# Shaping a minibinder against a Pontibacillus DUF1798 protein

A phenylalanine juts from a helix of the target, a DUF1798 family protein from Pontibacillus, offering an aromatic surface among lysine and arginine side chains. The starting design, a 92-residue minibinder, lay across this site mainly through its second helix.

Target sequence: MDHTLQKLIYDVKQRLDKLKAQYLLLDKPSDKKDRALFEKVKRETDPLFTLIQQWYDESIQYSKMNAHTNVFPIQLQNTKDNFELVLMHSYYIDVPKKRYMELYHSIHYVLNQQLDDLQ

Starting binder sequence: SRRVRRLEREAKRLARKIDRIADRAGNPEFFKAIVQGRSLASKADRYRKKADDDPSLAPEKERVARRAVRKLRRVIRKLEKELARVEAEAAS

In silico complex, binder last:
């Protein structure tokens, strides 16, 4: 059983849910030259860029070793891209809620399909 | 495959340049460019790996890697223009 990939999937799901809670509670920043905000966002998101890259690399490796997986490489690529967009949107509140929730749900869909594959 | 590797290295260099420009400005509007830069460099690395695994794919992966590099350069031009505007405002 691939415990490394399973842990990464749960870690991504947990962080995604925290980002959603943040999006729903915060207001759009008013100061476009707020260096403290920029530094906070970069500090907090750098490990999340690392996390989603680790998840992607392990997911691709699993796909190569398990030809019958239900989750294809293009879905993995799109999920990484969507997660990176959600990172930005969760701090800057810069897209409408409908668009945000579409990205949120699309990421969870792929992650849940992966969990089903691993069972 | 030598050309795809060169393009991949260029994409990484350009993404690091985006990070430096954004750190210099230090404001939220430049964070989107950091995300774009890291994503495009990651794509170029994937293209290089695919071309290394199957050399018959090298022409196709070269084309898409060149597109990624062009996008990175466009982001940099926009950032440099915006940074100049920000620095001019700070000087006034």
């Amino acid at each position: 059983m691939d415990h490394t990939l399973q842990k990464l999937i749960y870690d991504v799901k947990q962080r995604l849910d925290k980002l959603k809670a943040q999006y729903l509670l915060l207001d759009k920043p008013s100061d476009k030259k707020d260096r403290a905000l920029f530094e906070k966002v970069k500090r907090e998101t750098d490990p999340l860029f690392t996390l989603i890259q680790q998840w992607y690399d392990e997911s691709i490796q699993y796909s190569k070793m398990n030809a019958h997986t239900n989750v294809f490489p293009i879905q993995l690529q799109n999920t990484k891209d969507n997660f990176e967009l959600v990172l930005m949107h969760s701090y800057y509140i810069d897209v409408p809620k409908k668009r945000y929730m579409e990205l949120y749900h699309s990421i969870h869909y792929v992650l849940n399909q992966q969990l089903d594959d691993l069972q | 495959s030598r050309r795809v590797r060169r393009l991949e290295r260029e994409a990484k260099r350009l993404a690091r340049k985006i990070d430096r420009i954004a750190d210099r400005a230090g404001n939220p509007e430049f964070f989107k460019a950091i995300v774009q830069g890291r994503s495009l460099a990651s794509k170029a690395d994937r293209y290089r790996k695919k071309a290394d695994d199957d050399p018959s794919l090298a022409p196709e992966k070269e084309r898409v890697a060149r597109r990624a590099v062009r996008k990175l350069r466009r982001v940099i031009r926009k950032l440099e223009k915006e940074l100049a505007r920000v620095e001019a405002e700070a000087a006034s």

Every structure described here, and every gain, loss or tie, is a computational estimate and not a measurement. Each mutant was built on the best design so far, called the template, and compared with it.

## Helix 2, facing target Met88 and Asp57

The first mutant carried K32S, at a helix 2 lysine that rested against target Met88. The prediction was a large loss for binding, and the template stayed. No reliable bound pose emerged. Serine lacks the long stem with which lysine can reach a methionine, but that lone contact does not readily explain so large a drop.

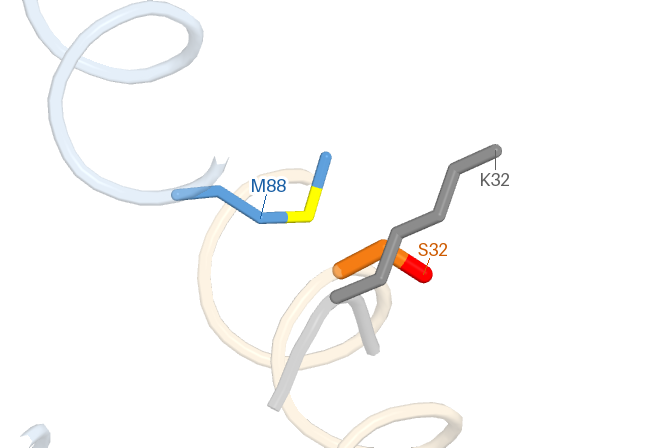
K32S beside target Met88, with the old side chain in gray, the new one in orange and the target in blue. Dashes in these pictures mark polar contacts in a single prediction; the text counts only contacts that most of the models share.

Further along helix 2, D45R replaced an aspartate that had no lasting contact with the target. The binder bearing it was predicted to engage the target more tightly, and it became the template. Arg45 formed a salt bridge with target Asp57. The benefit probably came from removing a negative charge near an acidic residue, supplying a positive partner, or both.

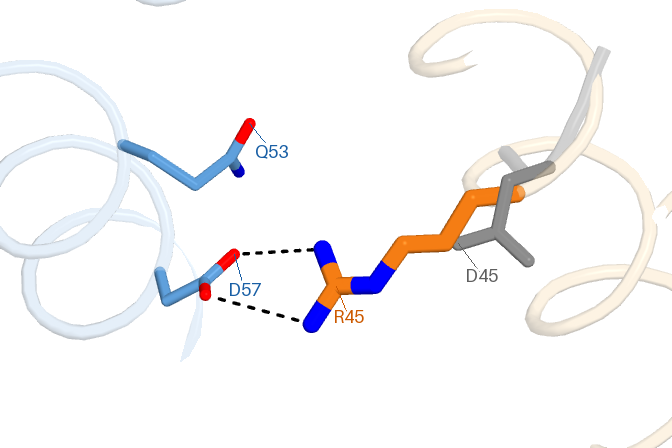
D45R with target Gln53 and Asp57.

## Around target Arg35 and Phe38

The next mutant combined D19N, A25V and I34P. In helix 1, Asp19 grazed target Lys42 and Ala25 grazed target Arg35, while Ile34 in helix 2 lay against target Phe38 and Lys42. Placed in the template, the trio shifted predicted binding sharply for the worse and was dropped. The binder could not be placed with confidence. Proline is a plausible culprit, since it interrupts a helix's backbone hydrogen bonds, but I34P was not tested alone.

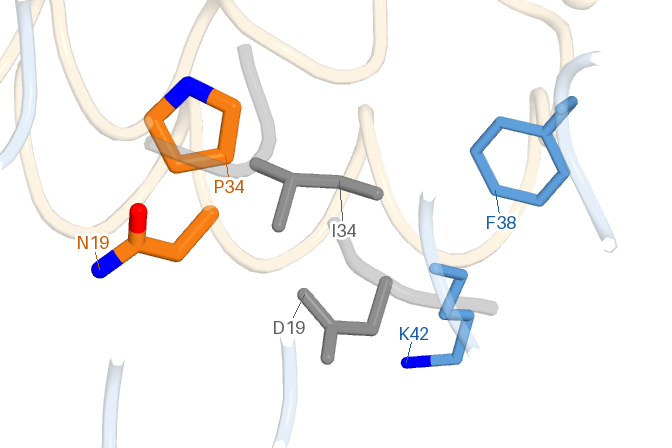
I34P and D19N with target Phe38 and Lys42.

G26Y changed the loop between the binder's first two helices, where Gly26 brushed target Asp34, Arg35 and Phe38. It was expected to weaken the complex greatly and was not kept. No convincing bound arrangement remained. Glycine fits tight spaces and adopts backbone angles that other residues resist, and either property may have mattered in this turn.

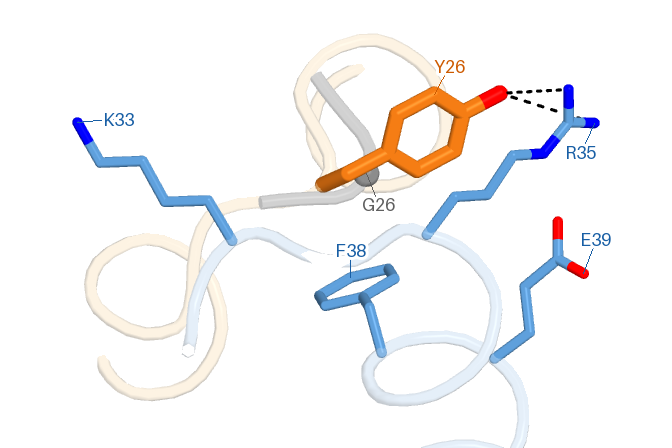
G26Y with target Lys33, Arg35, Phe38 and Glu39.

D23W, G26Q and F31Y came together. Binder Asp23 had a backbone hydrogen bond with target Arg35 and a salt bridge with Lys42, and Gly26 made its light loop contacts. Binder Phe31 nestled among target Phe38, Val41, Lys42, Thr45, Met88 and Tyr92. This variant was computed to bind far less tightly than the template and was discarded. It had no dependable pose. A lost charge pair, a crowded turn or a hydroxyl forced into a largely nonpolar pocket could each have contributed.

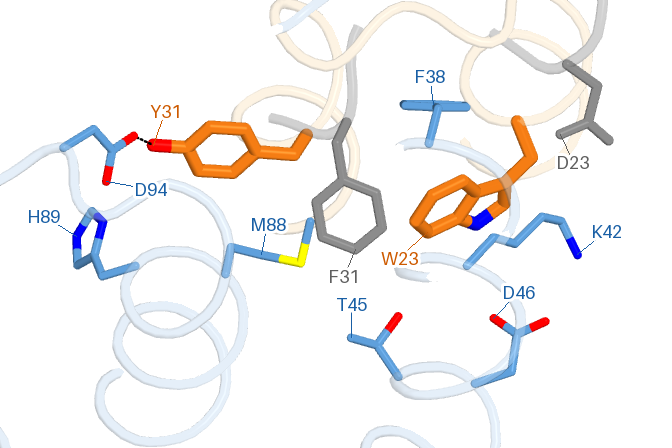
F31Y and D23W with nearby target residues, including Phe38, Lys42, Thr45 and Met88.

R24Q altered a helix 1 arginine that shared a backbone hydrogen bond with target Arg35. As modelled, it was a loss for binding, so Arg24 stayed. Gln24 preserved the hydrogen bond, leaving the result unexplained by the contacts.

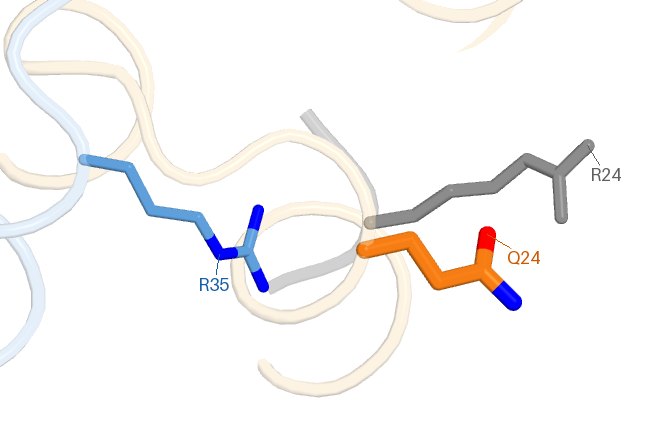
R24Q with target Arg35.

G26Q was then made alone, at the loop glycine that skimmed target Asp34, Arg35 and Phe38. The resulting binder was predicted to hold the target far less tightly, and the template was retained. Gln26 leaned on target Arg35 and Phe38 and hydrogen-bonded to the arginine, but the pose moved. Binder Ala22, Arg24 and Phe31 lost their respective contacts with target Phe38, Arg35 and Thr45. Together with G26Y, this suggested that the turn could not house a large side chain without disturbing the wider interface.

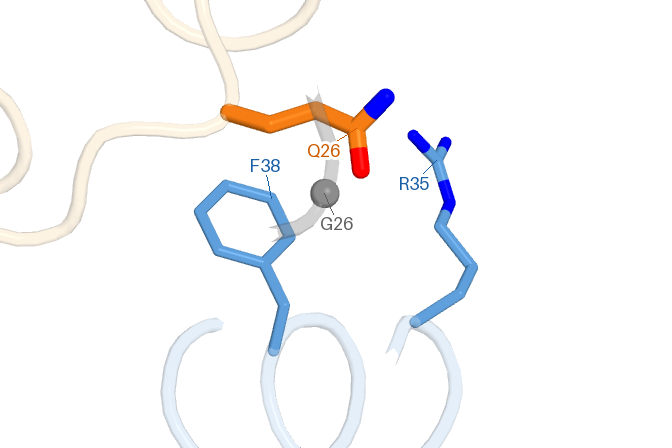
G26Q with target Arg35 and Phe38.

## Along helix 2 and its neighboring residues

S39Y replaced a serine midway along helix 2 that lightly touched target Asp81 and Glu84. In the template, it moved computed binding strongly in the unfavorable direction and was set aside. No trustworthy pose was found. A bulky ring may simply not have fitted between the helix and this acidic surface.

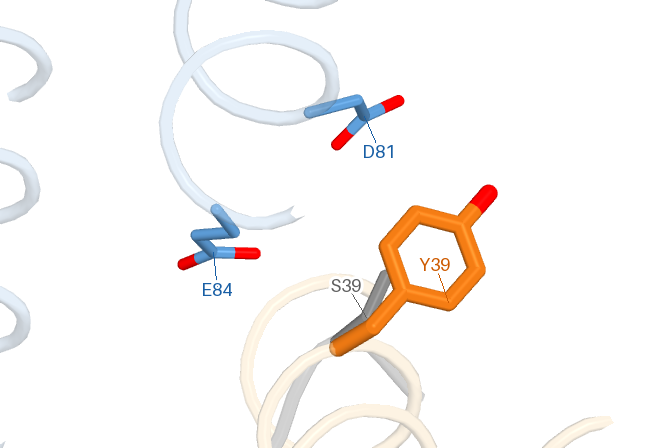
S39Y with target Asp81 and Glu84.

P28Y changed the start of helix 2, where proline sat against target Lys32, Lys33 and Tyr92. It was expected to strengthen the complex greatly, and this mutant became the template. Tyr28 lay against target Lys32, Met88, Tyr92 and Asp94, with a hydrogen bond to Asp94 and a backbone-to-backbone one to Lys32. Elsewhere, binder Asp19 gained a salt bridge with target Lys42, while binder Phe31 parted from target Thr45. Tyrosine probably suited this spot because it offers a broad ring, a polar tip and the backbone NH that proline lacks.

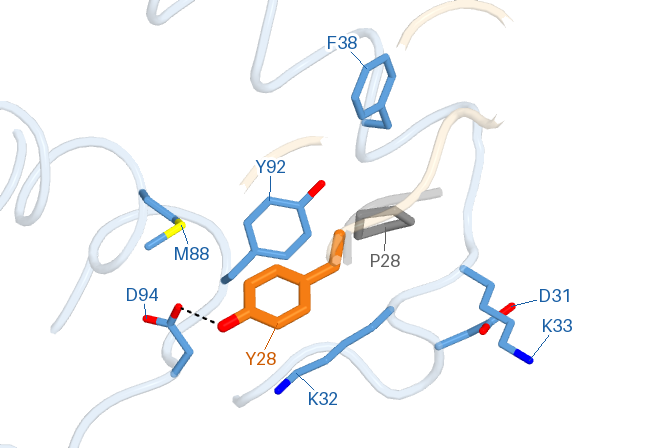
P28Y with surrounding target residues, including Lys32, Met88, Tyr92 and Asp94.

A22W, N27Y and R46S were introduced as a group. Ala22 in helix 1 touched target Phe38, and Asn27 in the loop touched target Lys33. Arg46 in helix 2 lay along target Tyr56 and Gln77, hydrogen-bonding to the latter. The variant was predicted to bind much less tightly than the template and was dropped. It gave no credible pose. Tryptophan in an alanine's space may have crowded target Phe38, although the three effects could not be separated.

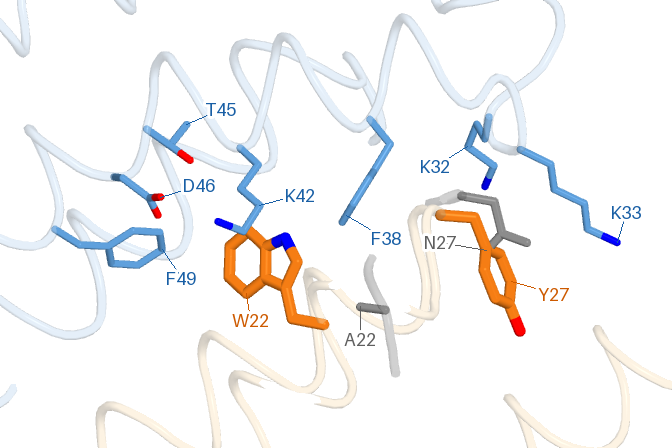
A22W and N27Y with target residues including Lys33, Phe38 and Lys42.

F30A, R46Q and K50D all fell within helix 2. Phe30 and Lys50 had no persistent target contacts, whereas Arg46 met target Tyr56 and Gln77. The set was a computed gain for binding and was carried forward as the template. Ala30 grazed target Phe38, Gln46 kept only the Tyr56 contact, and Asp50 formed a salt bridge with target Lys64.

Binder Phe31, Val35 and Lys43 also picked up packing with target Thr45, Glu84 and Gln77, respectively, while binder Asp19 lost its salt bridge and Ala22 its contact with target Phe38. Charge reversal opposite Lys64 is an appealing explanation, but no single substitution could be given the credit.

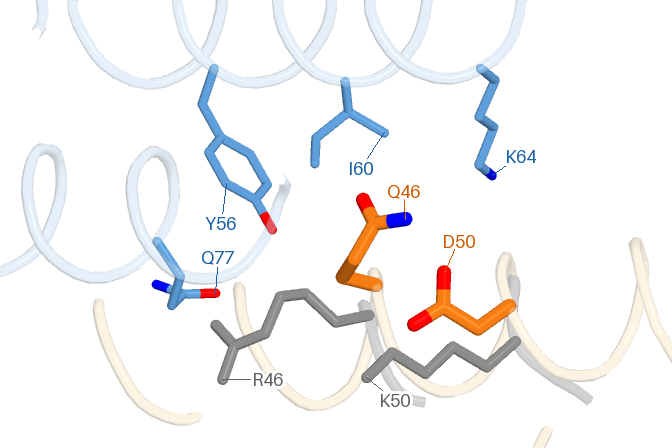
R46Q and K50D with target Tyr56, Ile60, Lys64 and Gln77.

K32G removed the side chain of binder Lys32, which still rested on target Met88. The binder bearing it was modelled as engaging the target about as tightly as the template, which stayed in place. Gly32 only brushed the methionine, so the lysine's packing appeared dispensable here. Serine had fared far worse at this position in the starting design. Perhaps the substitutions adopted since had made the interface more tolerant, but the contacts did not settle the matter.

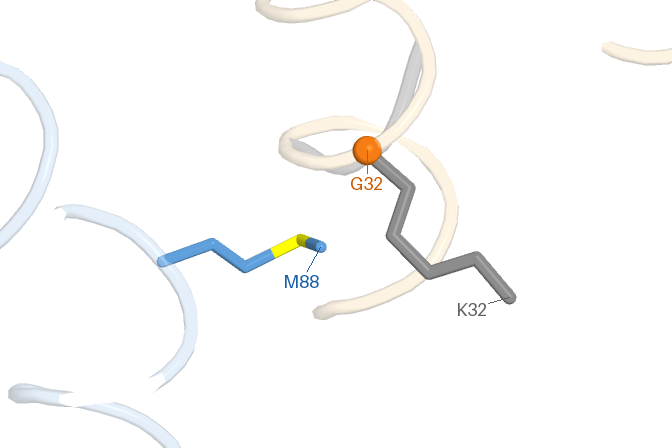
K32G with target Met88.

A25V was made by itself, at the helix 1 alanine in glancing contact with target Arg35. It left predicted binding about where it was and was not adopted. Val25 touched the arginine just as lightly, and binder Phe31 lost its packing with target Lys42. This suggested that the earlier triple mutant's decline owed more to I34P or D19N.

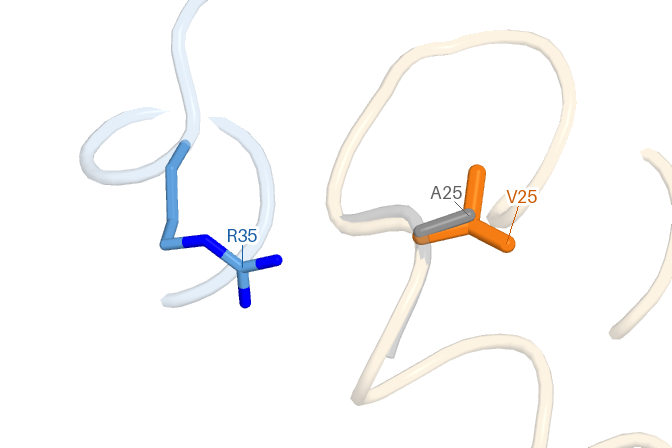
A25V with target Arg35.

## The two ends of the interface

D53E lengthened an aspartate at the far end of helix 2 that formed a salt bridge with target Lys64. The complex was expected to be about as stable as before, so Asp53 stayed. Glu53 kept the bridge and added packing against the same lysine. The negative charge apparently mattered more than the length of the side chain.

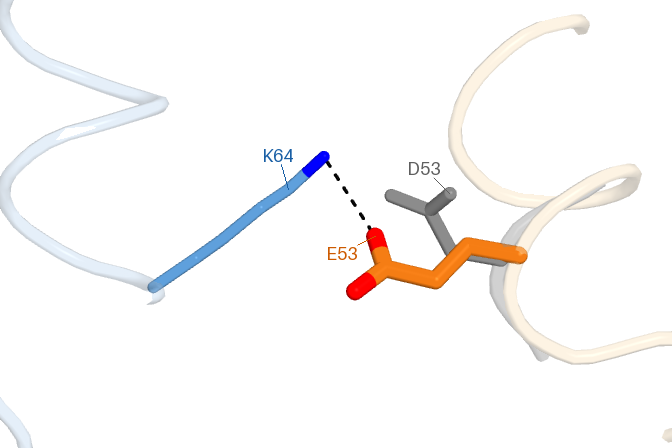
D53E with target Lys64.

Q46Y put a ring where binder Gln46 rested on target Tyr56. This variant was computed to bind about as tightly as the template and was not taken forward. Tyr46 contacted target Tyr56 and Ile60 and hydrogen-bonded to Asp57. However, binder Ser42 lost a hydrogen bond to target Lys80, and binder Phe31 lost contact with target Lys42. Local gains may have been offset by these losses.

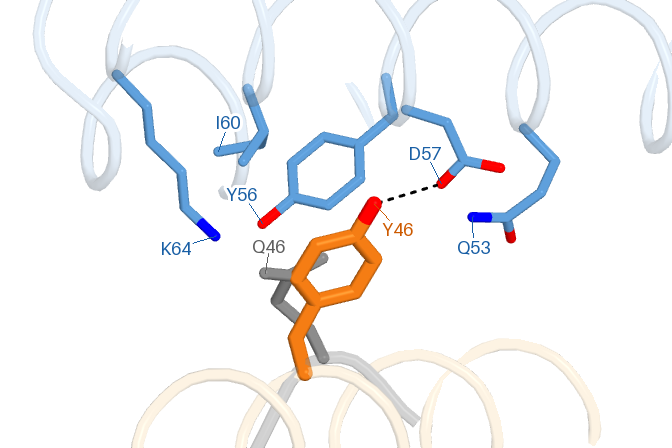
Q46Y with target residues including Tyr56, Asp57 and Ile60.

Another mutant joined D23N, A30G and R45Q. Binder Asp23 had its backbone hydrogen bond with target Arg35 and salt bridge with Lys42, Ala30 skimmed target Phe38, and Arg45 paired with target Asp57. The prediction was essentially no change in binding, and the template stood.

Asn23 kept the backbone bond and lay against target Lys42, Gly30 still skimmed Phe38, and Gln45 only just reached target Gln53 and Asp57. Binder Phe31 traded target Lys42 for Phe49. Both original salt bridges were gone, but binder Lys49 now paired with target Asp57, which may have compensated in part.

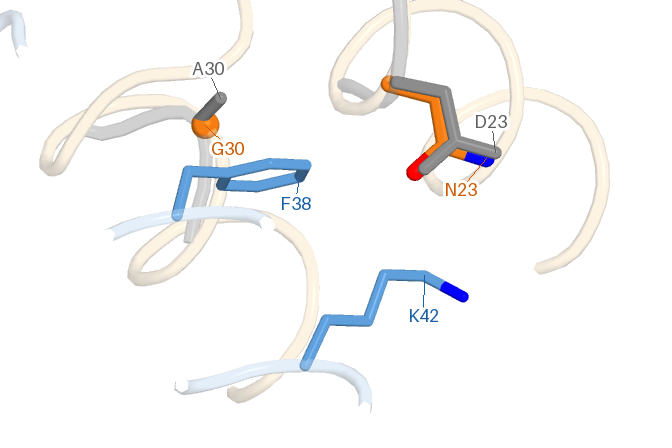
D23N and A30G with target Phe38 and Lys42.

N27W, Y28G and Q46V spanned both ends of the site. Binder Asn27 touched target Lys33, Tyr28 engaged target Lys32, Met88, Tyr92 and Asp94, and Gln46 touched target Tyr56. The binder carrying all three was predicted to hold the target less tightly and was discarded.

Trp27 and Val46 retained their predecessors' partners, but Gly28 kept only the backbone bond to target Lys32. Binder Glu89 in helix 3 lost its salt bridge with target Lys33, and Phe31 its packing with target Lys42. Removing the tyrosine ring was a likely cause, though it was not isolated.

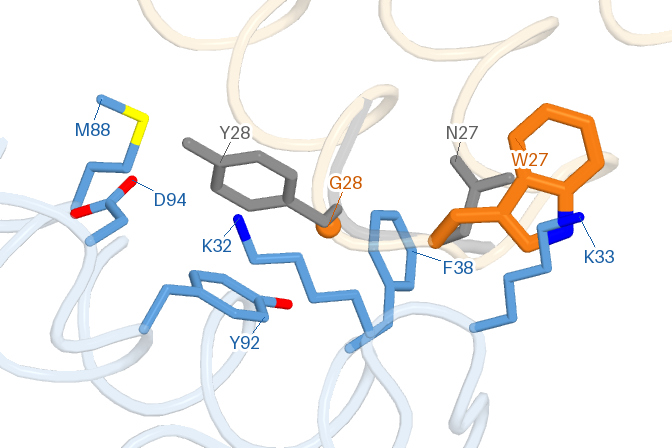
Y28G and N27W with target residues including Lys32, Lys33, Tyr92 and Asp94.

K43R exchanged a helix 2 lysine that lay against target Gln77 and formed a salt bridge with Asp81. Placed in the template, it left modelled binding roughly unchanged and was not kept. Arg43 made the same contacts, suggesting that either long, positive side chain could serve.

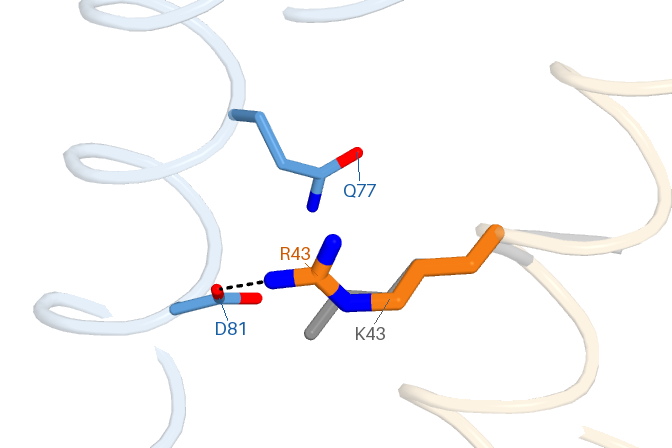
K43R with target Gln77 and Asp81.

## The interface as a whole

The best design carried P28Y, F30A, D45R, R46Q and K50D. It was predicted to bind far better than the starting design, with a confidently modelled interface.

Final binder sequence: SRRVRRLEREAKRLARKIDRIADRAGNYEAFKAIVQGRSLASKARQYRKDADDDPSLAPEKERVARRAVRKLRRVIRKLEKELARVEAEAAS

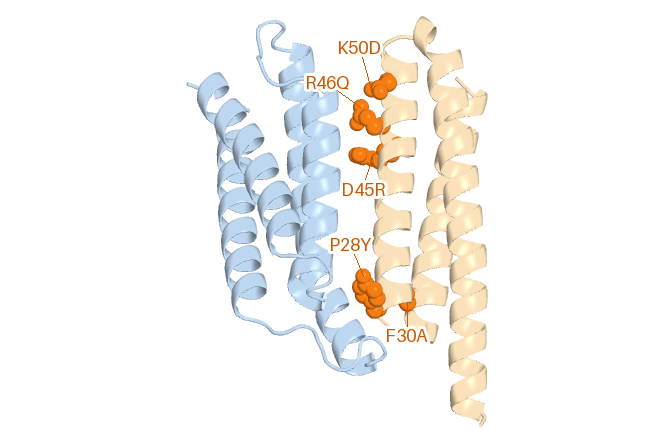
The whole final complex, with the target in pale blue, the binder in pale orange and side chains that differ from the start as orange spheres.

The predictions favored two aromatic residues early in the binder's second helix. Tyr28, the source of the largest gain, reached target Lys32, Met88, Tyr92 and Asp94. Phe31, never varied alone, filled the pocket beside target Phe38, with nonpolar Ile34 alongside.

Further along that helix, they favored charges complementary to the target: lysine or arginine at binder position 43 for Asp81, arginine over aspartate at 45 for Asp57, and acidic residues at 50 and 53 for Lys64. The evidence for position 50 came only from a combined mutant. Position 46 accepted glutamine or tyrosine against target Tyr56.

The predictions also favored keeping binder Arg24, Gly26 and Ser39. They argued against bulk at positions 26 and 39 and, less directly, against tryptophan at 22 or proline at 34. Shortening binder Lys32 was tolerated in one template and very costly in another, so it calls for caution.